User: What is the target, and where does the binder sit on it?

Expert: It is a membrane lipoprotein, possibly just one domain, from an unclassified Caudoviricetes virus. The site centers on a helical stretch, with a strand and loops alongside.

User: Here is the target: MLPNLQKSYPVLISSVLLGCGNPVILSESYSTEQQAVVRFLKDNIITLKILTSQQEMLGWVLKCGDGFKHTVAEVGGLSNILTPPKVSGCKVSALVHTHPRVPKGYTVDFFSEEDIKTTYRWNSYILSQENCNIRFGSKLKNRDGTLLGKLKFCK

And the starting 69-residue minibinder: NLDAEIEKLREKVKKAVKKEKNDIRKEYAEEIKTSDLKEESKQQLQQELDRVEATAYYQLQRIIRKMKQ

The two are predicted to dock like this:
């Protein structure tokens, strides 16, 4: 699926330069929300493995016209207040973030209470780094969401 | 000292990028051998290799900037 649709160019990021020193940098366009989410995770695999093993990584997917673009990864924990990016011509489509490896916790794979709240504002995707499982949530009533599969490149 | 820590991190990322690129090449190996559109598959492979490397070093530079603050 991915090799069929993407243009060959070396630039990973299409930039929108707005605001005071905090530009929103966007990826190339993908056909679906899930495709953009998977590309966000795959493109940042070195960050996940080397640079943020004990921290969460976070990104957004925006619908821009008929396509979907993801933001640059942000490293750190989710805050009490998420500030979605504002990009002209785009609407926030999804939030994606990662749960780092932690000692002994079966909530690693599942949505936290704060994660559940975010599913009422946006489609939400979580990657468990421990098990490399990706889950989808929308307007969740519990932690489970929908298991979409295992991302082999995560290991 | 800080410079030594930064260089250690650069080497760690360099090794991880090399390993990931090799894994990607393995994923594409069968497609390239059997594809009727071998040049397109080779271009897709090269794009994937470039993307992984560029993203890794972009984030590394952001982290290095934070370490120097």
């Amino acid at each position: 699926m991915l090799p069929n649709l993407q243009k060959s160019y070396p630039v990973l990021i299409s930039s929108v330069l707005l605001g005071c020193g905090n530009p929103v940098i966007l990826s190339e366009s993908y056909s679906t929300e899930q495709q953009a989410v998977v590309r966000f995770l795959k493109d940042n695999i070195i960050t996940l493995k080397i640079l943020t093993s004990q921290q969460e990584m976070l990104g957004w997917v925006l619908k821009c016209g008929d396509g979907f673009k993801h933001t640059v990864a942000e490293v750190g924990g989710l805050s009490n207040i998420l500030t979605p990016p504002k990009v002209s011509g785009c609407k926030v489509s999804a939030l994606v973030h990662t749960h780092p490896r932690v000692p002994k916790g079966y909530t690693v794979d599942f949505f936290s209470e704060e994660d559940i709240k975010t599913t009422y504002r946006w489609n939400s995707y979580i990657l468990s780094q421990e098990n490399c499982n990706i889950r989808f949530g929308s307007k969740l009533k519990n932690r489970d969401g929908t298991l979409l599969g295992k991302l082999k490149f995560c290991k | 000292n800080l410079d030594a820590e930064i260089e250690k991190l650069r080497e760690k990322v360099k090794k991880a990028v090399k390993k990931e690129k090799n894994d990607i090449r393995k994923e594409y190996a069968e497609e390239i051998k059997t594809s009727d559109l071998k040049e397109e598959s080779k271009q897709q492979l090269q794009q994937e290799l470039d993307r992984v490397e560029a993203t890794a070093y972009y984030q590394l530079q952001r982290i290095i900037r934070k370490m120097k603050q």

Expert: Two binder helices meet the target's hydrophobic Ile46, Ile50 and Leu51, charged residues including Arg39 and Lys49, and the segment from Val72 to Glu74. All structures and binding effects here are computed, not measured. Each candidate mutates the working design, the best binder so far, and is compared with it.

User: Does Q59A damage the interface?

Expert: Yes, predicted binding suffers badly. The binder's Gln59 hydrogen-bonds to the backbone of target Ala73. Alanine can neither make that bond nor fill the space, which may be why no reliable pose emerges.

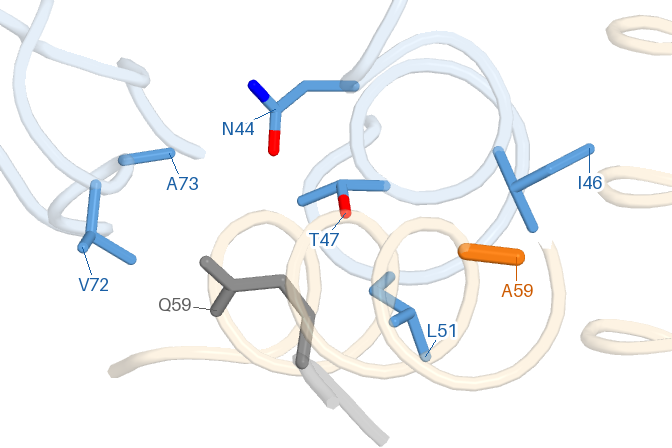
Q59A near target Thr47 and Ala73, with the old side chain gray, the new one orange and target residues blue. These views use one predicted model apiece and draw its polar contacts as dashes; the discussion ignores those that don't recur across predictions.

User: With T55V and Q59W, would the binder hold more firmly?

Expert: No, far less firmly, by prediction. The binder's Thr55 rests against target Asp43 and Asn44, polar neighbors that valine may suit poorly, while tryptophan is much bulkier than Gln59. Either could explain the uncertain docking.

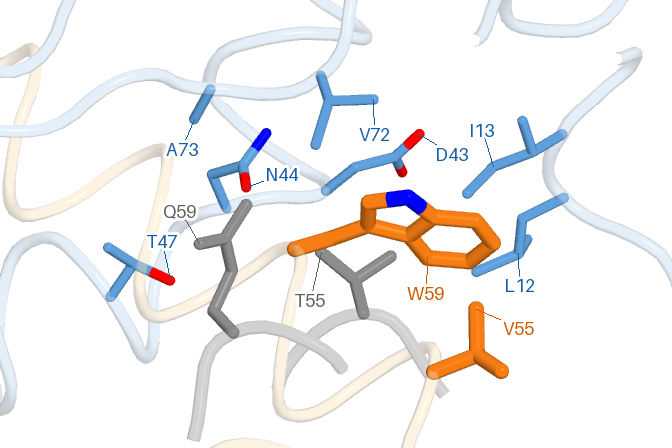
T55V and Q59W near target Asp43, Asn44 and Ala73.

User: Should R51M, V52T and A56L go into affinity maturation?

Expert: No, together they seem to undermine predicted binding severely, leaving no dependable pose. Methionine cannot keep Arg51's salt bridge to target Glu28. The other mutations alter Val52, which grazes target Ile46, and Ala56, which sits against it.

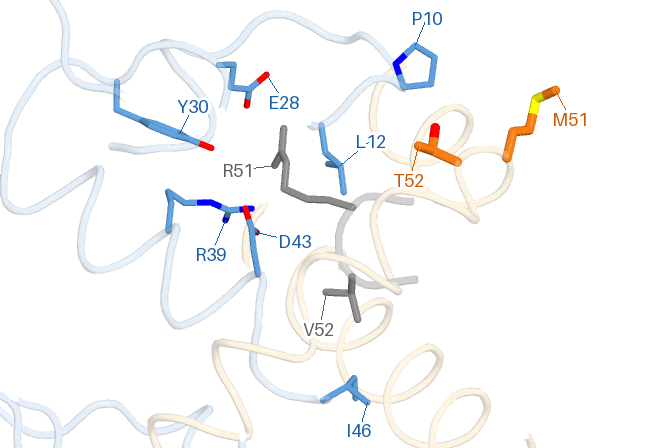
R51M and V52T near target Glu28, Asp43 and Ile46.

User: What happens with A56L alone?

Expert: Predicted binding gets much weaker, and the binder's placement is again unresolved. Leucine probably cannot fit where Ala56 meets target Ile46. This alone could account for the previous result.

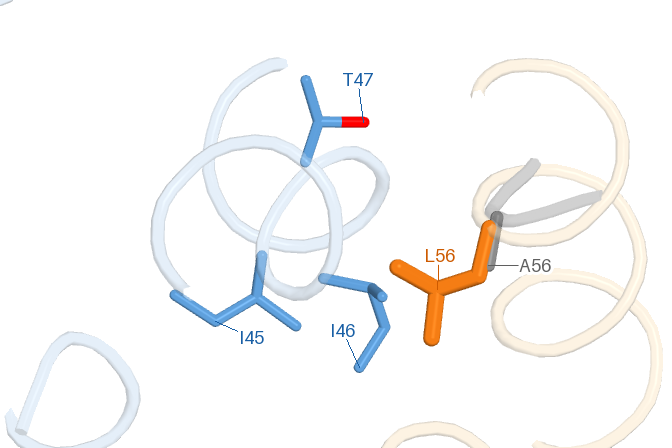
A56L beside target Ile46.

User: Does Y58F help or hurt?

Expert: It helps, in the prediction. The binder's Tyr58 touches target Ile25 and Val72, whereas phenylalanine keeps only Val72. Contacts don't explain the gain, though a ring without a hydroxyl may suit this nonpolar spot. Y58F enters the working design.

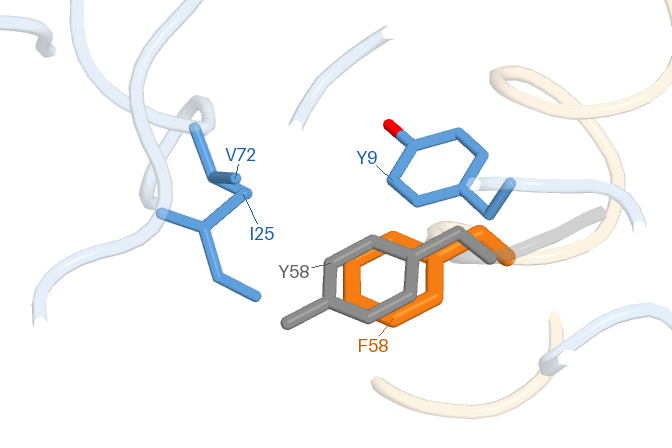
Y58F near target Ile25 and Val72.

User: Does Q59M harm the interface?

Expert: Yes, modelled binding suffers heavily, with no clear docking. The binder's Gln59 lies against target Thr47 and bonds to the Ala73 backbone. Methionine is similar in length but lacks the amide, which this design appears to need.

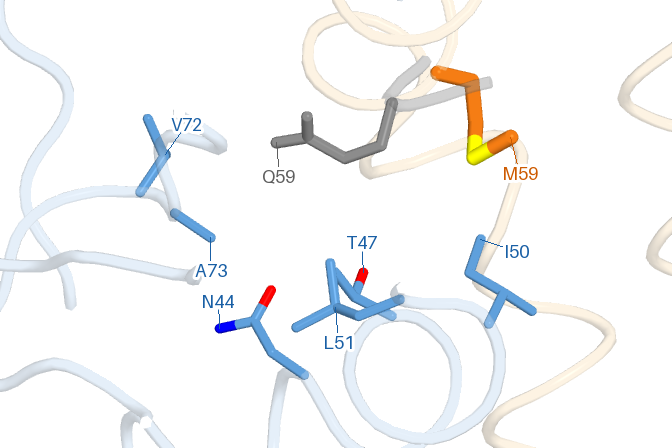
Q59M near target Thr47 and Ala73.

User: Would pairing V52I with Q59M give a firmer hold?

Expert: No, a much looser one is predicted. Enlarging the binder's Val52, next to target Ile46, does not make up for replacing Gln59. The pose stays uncertain, so isoleucine's own effect is unreadable.

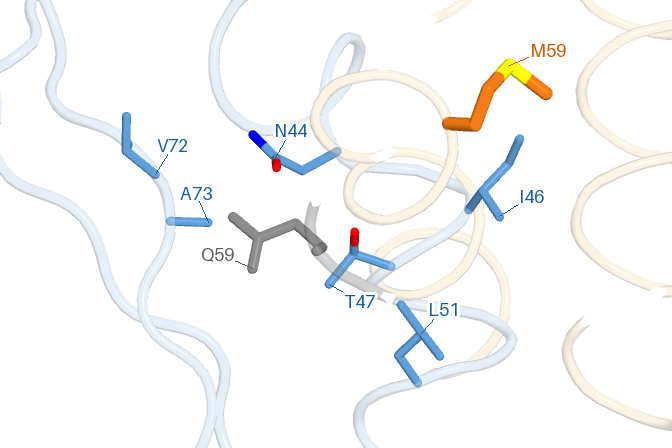
Q59M near target Thr47, Leu51 and Ala73.

User: Is V17A worth taking forward?

Expert: No, it seems to undermine predicted binding. The binder's Val17 nestles against target Ile46. Alanine probably leaves a gap there, and the model cannot place the binder with confidence.

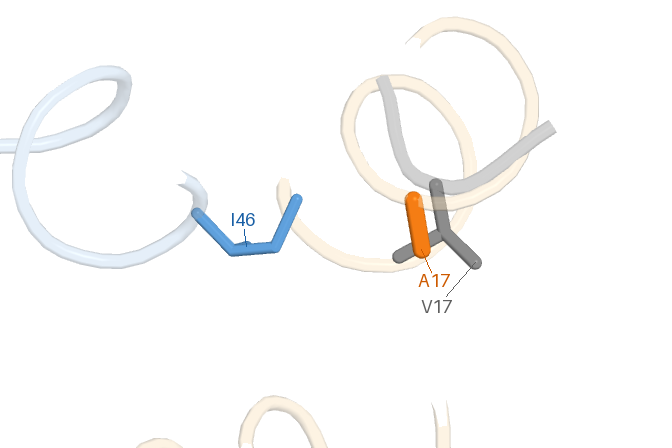
V17A beside target Ile46.

User: What if we go with F58Y and R62G?

Expert: Binding is expected to weaken. Tyrosine still touches target Val72, but restores the less favored ring. Glycine loses Arg62's salt bridge to target Glu74 and its hydrogen bond to the Ala73 backbone, and may loosen the helix. Both mutations could contribute.

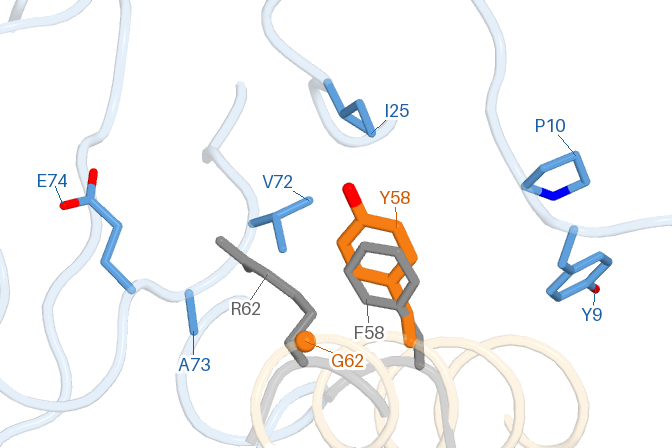
F58Y and R62G near target Val72, Ala73 and Glu74.

User: Do T55F, F58Y and Q59M help or hurt?

Expert: They hurt predicted binding greatly, and no convincing pose remains. Phenylalanine may crowd target Asp43 and Asn44, where Thr55 fits. But the other two mutations are already unfavorable here, so T55F cannot be judged separately.

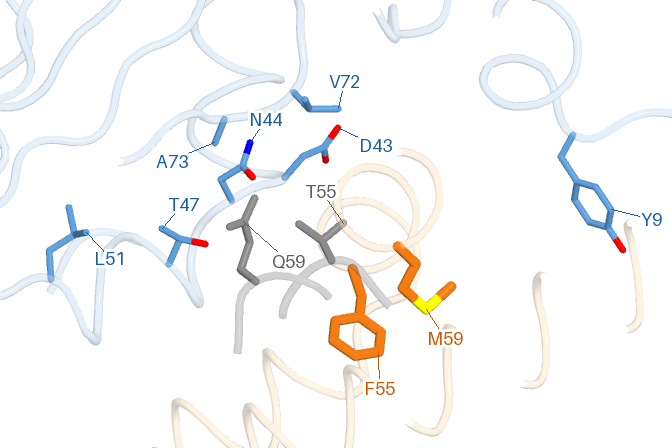
T55F and Q59M near target Asp43, Asn44 and Ala73.

User: Do D23E, V52I and I63M damage the interface?

Expert: No, they likely bring a large gain in predicted binding. The binder's Ile52 reaches target Asp43 as well as Ile46, and Met63 meets target Ile50 where Ile63 met Leu51. Position 23 makes no lasting contact either way. Elsewhere, binder Arg51 settles against target Arg39, and binder Ala54 leaves target Tyr9. Better hydrophobic fit is plausible, but no mutation is isolated. All three join the working design.

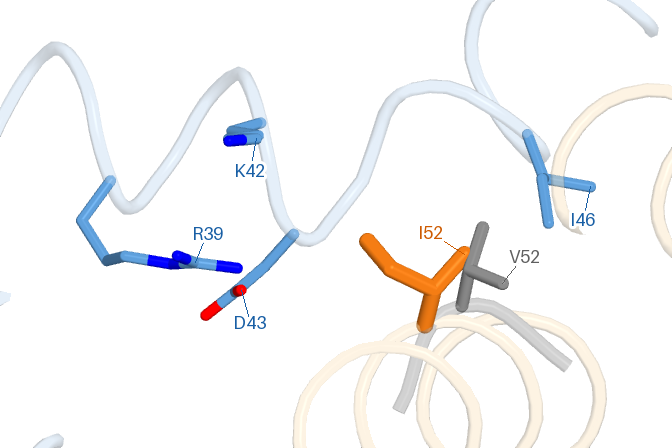
V52I near target Asp43 and Ile46.

User: On this background, would V17A hold the target more firmly?

Expert: No, far less firmly in the model, with no trustworthy pose. Even the improved binder seems to need Val17's bulk against target Ile46.

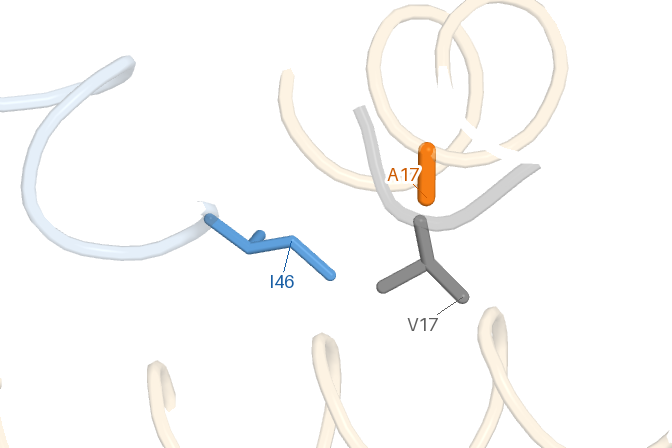
V17A next to target Ile46.

User: Should K66V go into the maturation round?

Expert: No, it appears to reduce predicted affinity. The binder's Lys66 hydrogen-bonds to the backbone of target Val75, while the short, nonpolar valine makes no stable contact. Binder Met63 picks up target Leu51, apparently too little compensation.

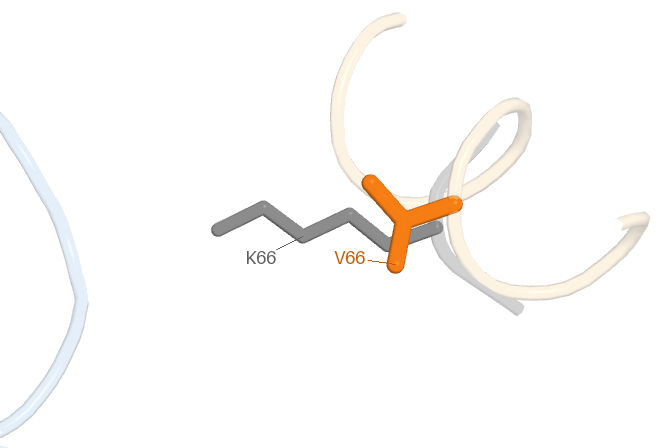
K66V, with no target residue close enough to be drawn.

User: What happens with E23K, E48K and K66N?

Expert: Computed binding gets much weaker. The binder's Lys23 approaches the like-charged target Lys49. Lys48 finds target Glu28, but now faces Arg39, which formed a salt bridge with Glu48. Asn66 loses the bond to target Val75. Binder Glu20 also loses its bridge to target Lys49, and Arg51 and Thr55 each shed a contact. Charge repulsion probably contributes, though the effects are entangled.

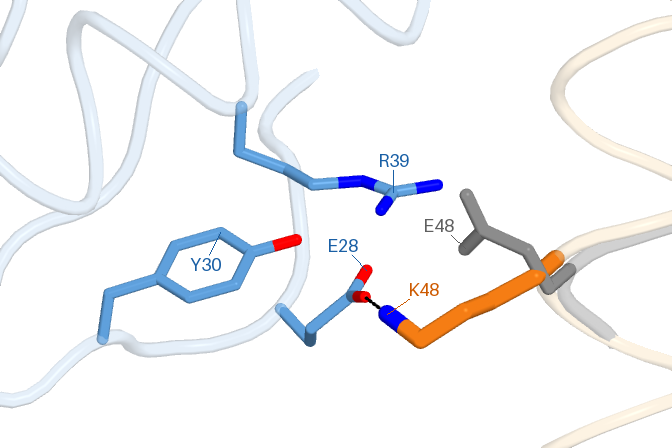
E48K near target Glu28 and Arg39.

User: Do E20V and Q59M help or hurt?

Expert: They help, according to the prediction, and the pose shifts. The binder's Val20 gives up Glu20's salt bridge to target Lys49 and its contact with Ile45, lying against Ile46 and Lys49 instead. Met59 leaves target Thr47 and touches Ala73 without a hydrogen bond.

Binder Glu23 and Ile24 now reach target Phe153, and Glu27 pairs with target Lys152. Meanwhile, binder Ile52 leaves target Asp43, and Arg62 loses its bond to Ala73. The added surface may outweigh these losses, and methionine's acceptability at 59 seems to depend on context. Both mutations enter the working design.

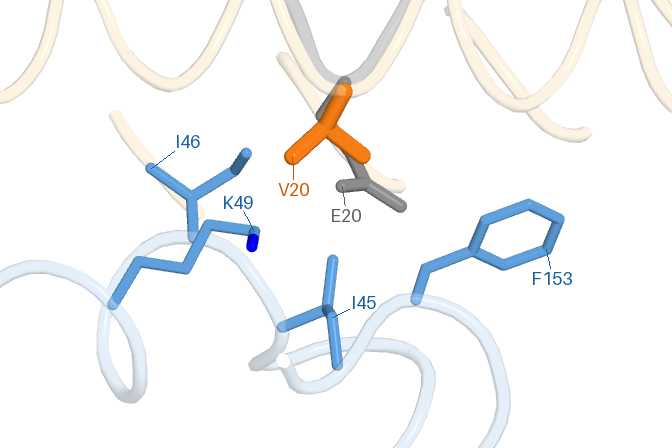
E20V near target Ile46, Lys49 and Phe153.

User: Do I24M, E27D and Q61P damage the interface?

Expert: Yes, predicted binding drops sharply and the docking becomes unclear. The binder's Ile24 and Glu27 both touch target Phe153, and the shorter aspartate may miss target Lys152. Gln61 has no regular contact, but proline could disrupt its helix.

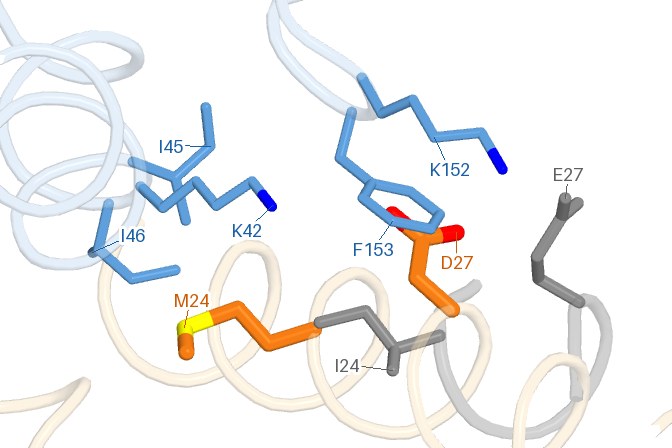
I24M and E27D near target Lys152 and Phe153.

User: Would E27D, E31K and T55A tighten the hold?

Expert: No, it is modelled as far looser, with no settled pose. Shortening the binder's Glu27 risks the bridge to target Lys152, and alanine trims Thr55's reach toward target Asp43 and Asn44. Glu31 has no persistent contact, though its charge reverses. The cause remains ambiguous.

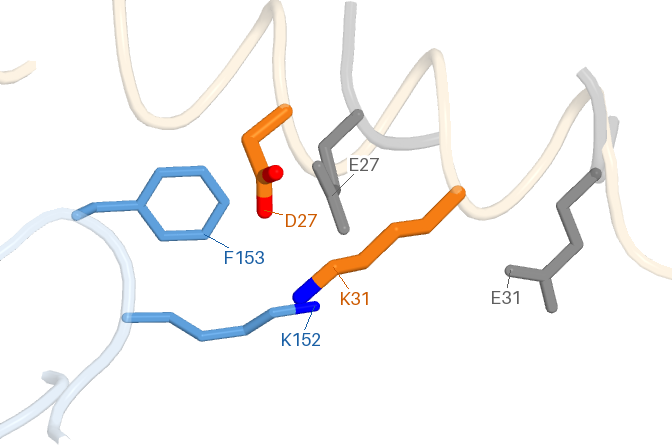
E27D and E31K near target Lys152 and Phe153.

User: Does V20L belong in affinity maturation?

Expert: No, it seems to undermine predicted binding drastically. The binder's Val20 fits against target Ile46 and Lys49. Leucine is also hydrophobic, yet yields no reliable pose, suggesting that its longer, differently branched shape fits poorly.

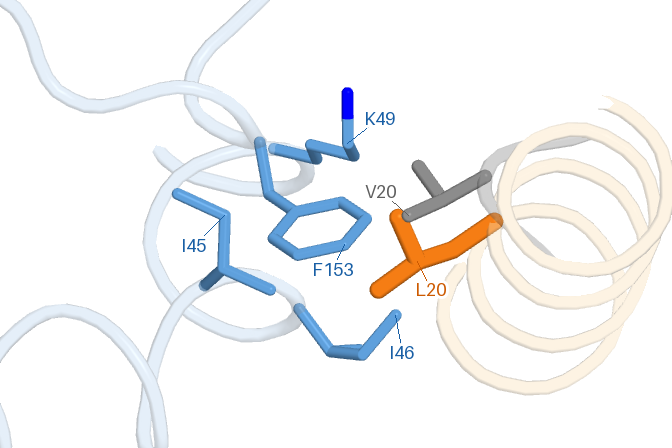
V20L near target Ile46 and Lys49.

User: What happens if we go with Q61P alone?

Expert: Predicted binding gets far weaker, and the binder finds no definite position. Gln61 makes no sustained target contact, so proline probably distorts the helix carrying binder Phe58, Met59 and Arg62. It could also explain the result with I24M and E27D.

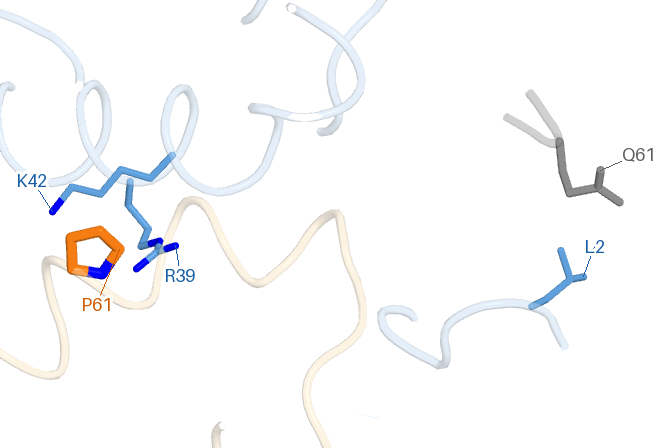
Q61P with target Leu2, Arg39 and Lys42.

User: Which design comes out best?

Expert: The one carrying E20V, D23E, V52I, Y58F, Q59M and I63M, which is predicted to bind far better than the start, with a confidently modelled interface.

Its sequence is: NLDAEIEKLREKVKKAVKKVKNEIRKEYAEEIKTSDLKEESKQQLQQELDRIEATAYFMLQRMIRKMKQ

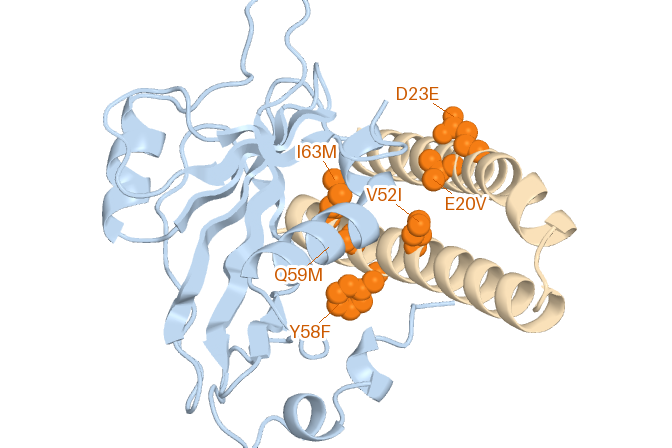
The final complex, with the target pale blue, the binder pale orange and side chains that differ from the start as orange spheres.

User: So what does this target want from a binder?

Expert: The predictions favor a closely fitted hydrophobic cluster around target Ile46: binder Val17, Val20, Ile52 and a small Ala56. Binder Met63 covers target Ile50 and Val75, Phe58 meets Val72, and Ile24 meets Phe153. Position 59, by target Ala73, favors glutamine in the earlier pose and accepts methionine in the shifted one.

Around this core, the favored design matches charges: binder Glu48 with target Arg39, Arg51 with Glu28 and Asp43, Arg62 with Glu74, and Glu27 with Lys152. Binder Thr55 sits by target Asp43 and Asn44, and Lys66 reaches the Val75 backbone. Many of these positions change only in combination, so their individual worth is less certain.

The predictions argue against shrinking binder Val17, putting leucine at 20 or 56, removing the long donor at 66 and placing proline within the binding helix. More tentatively, they disfavor lysines facing target Arg39 and Lys49.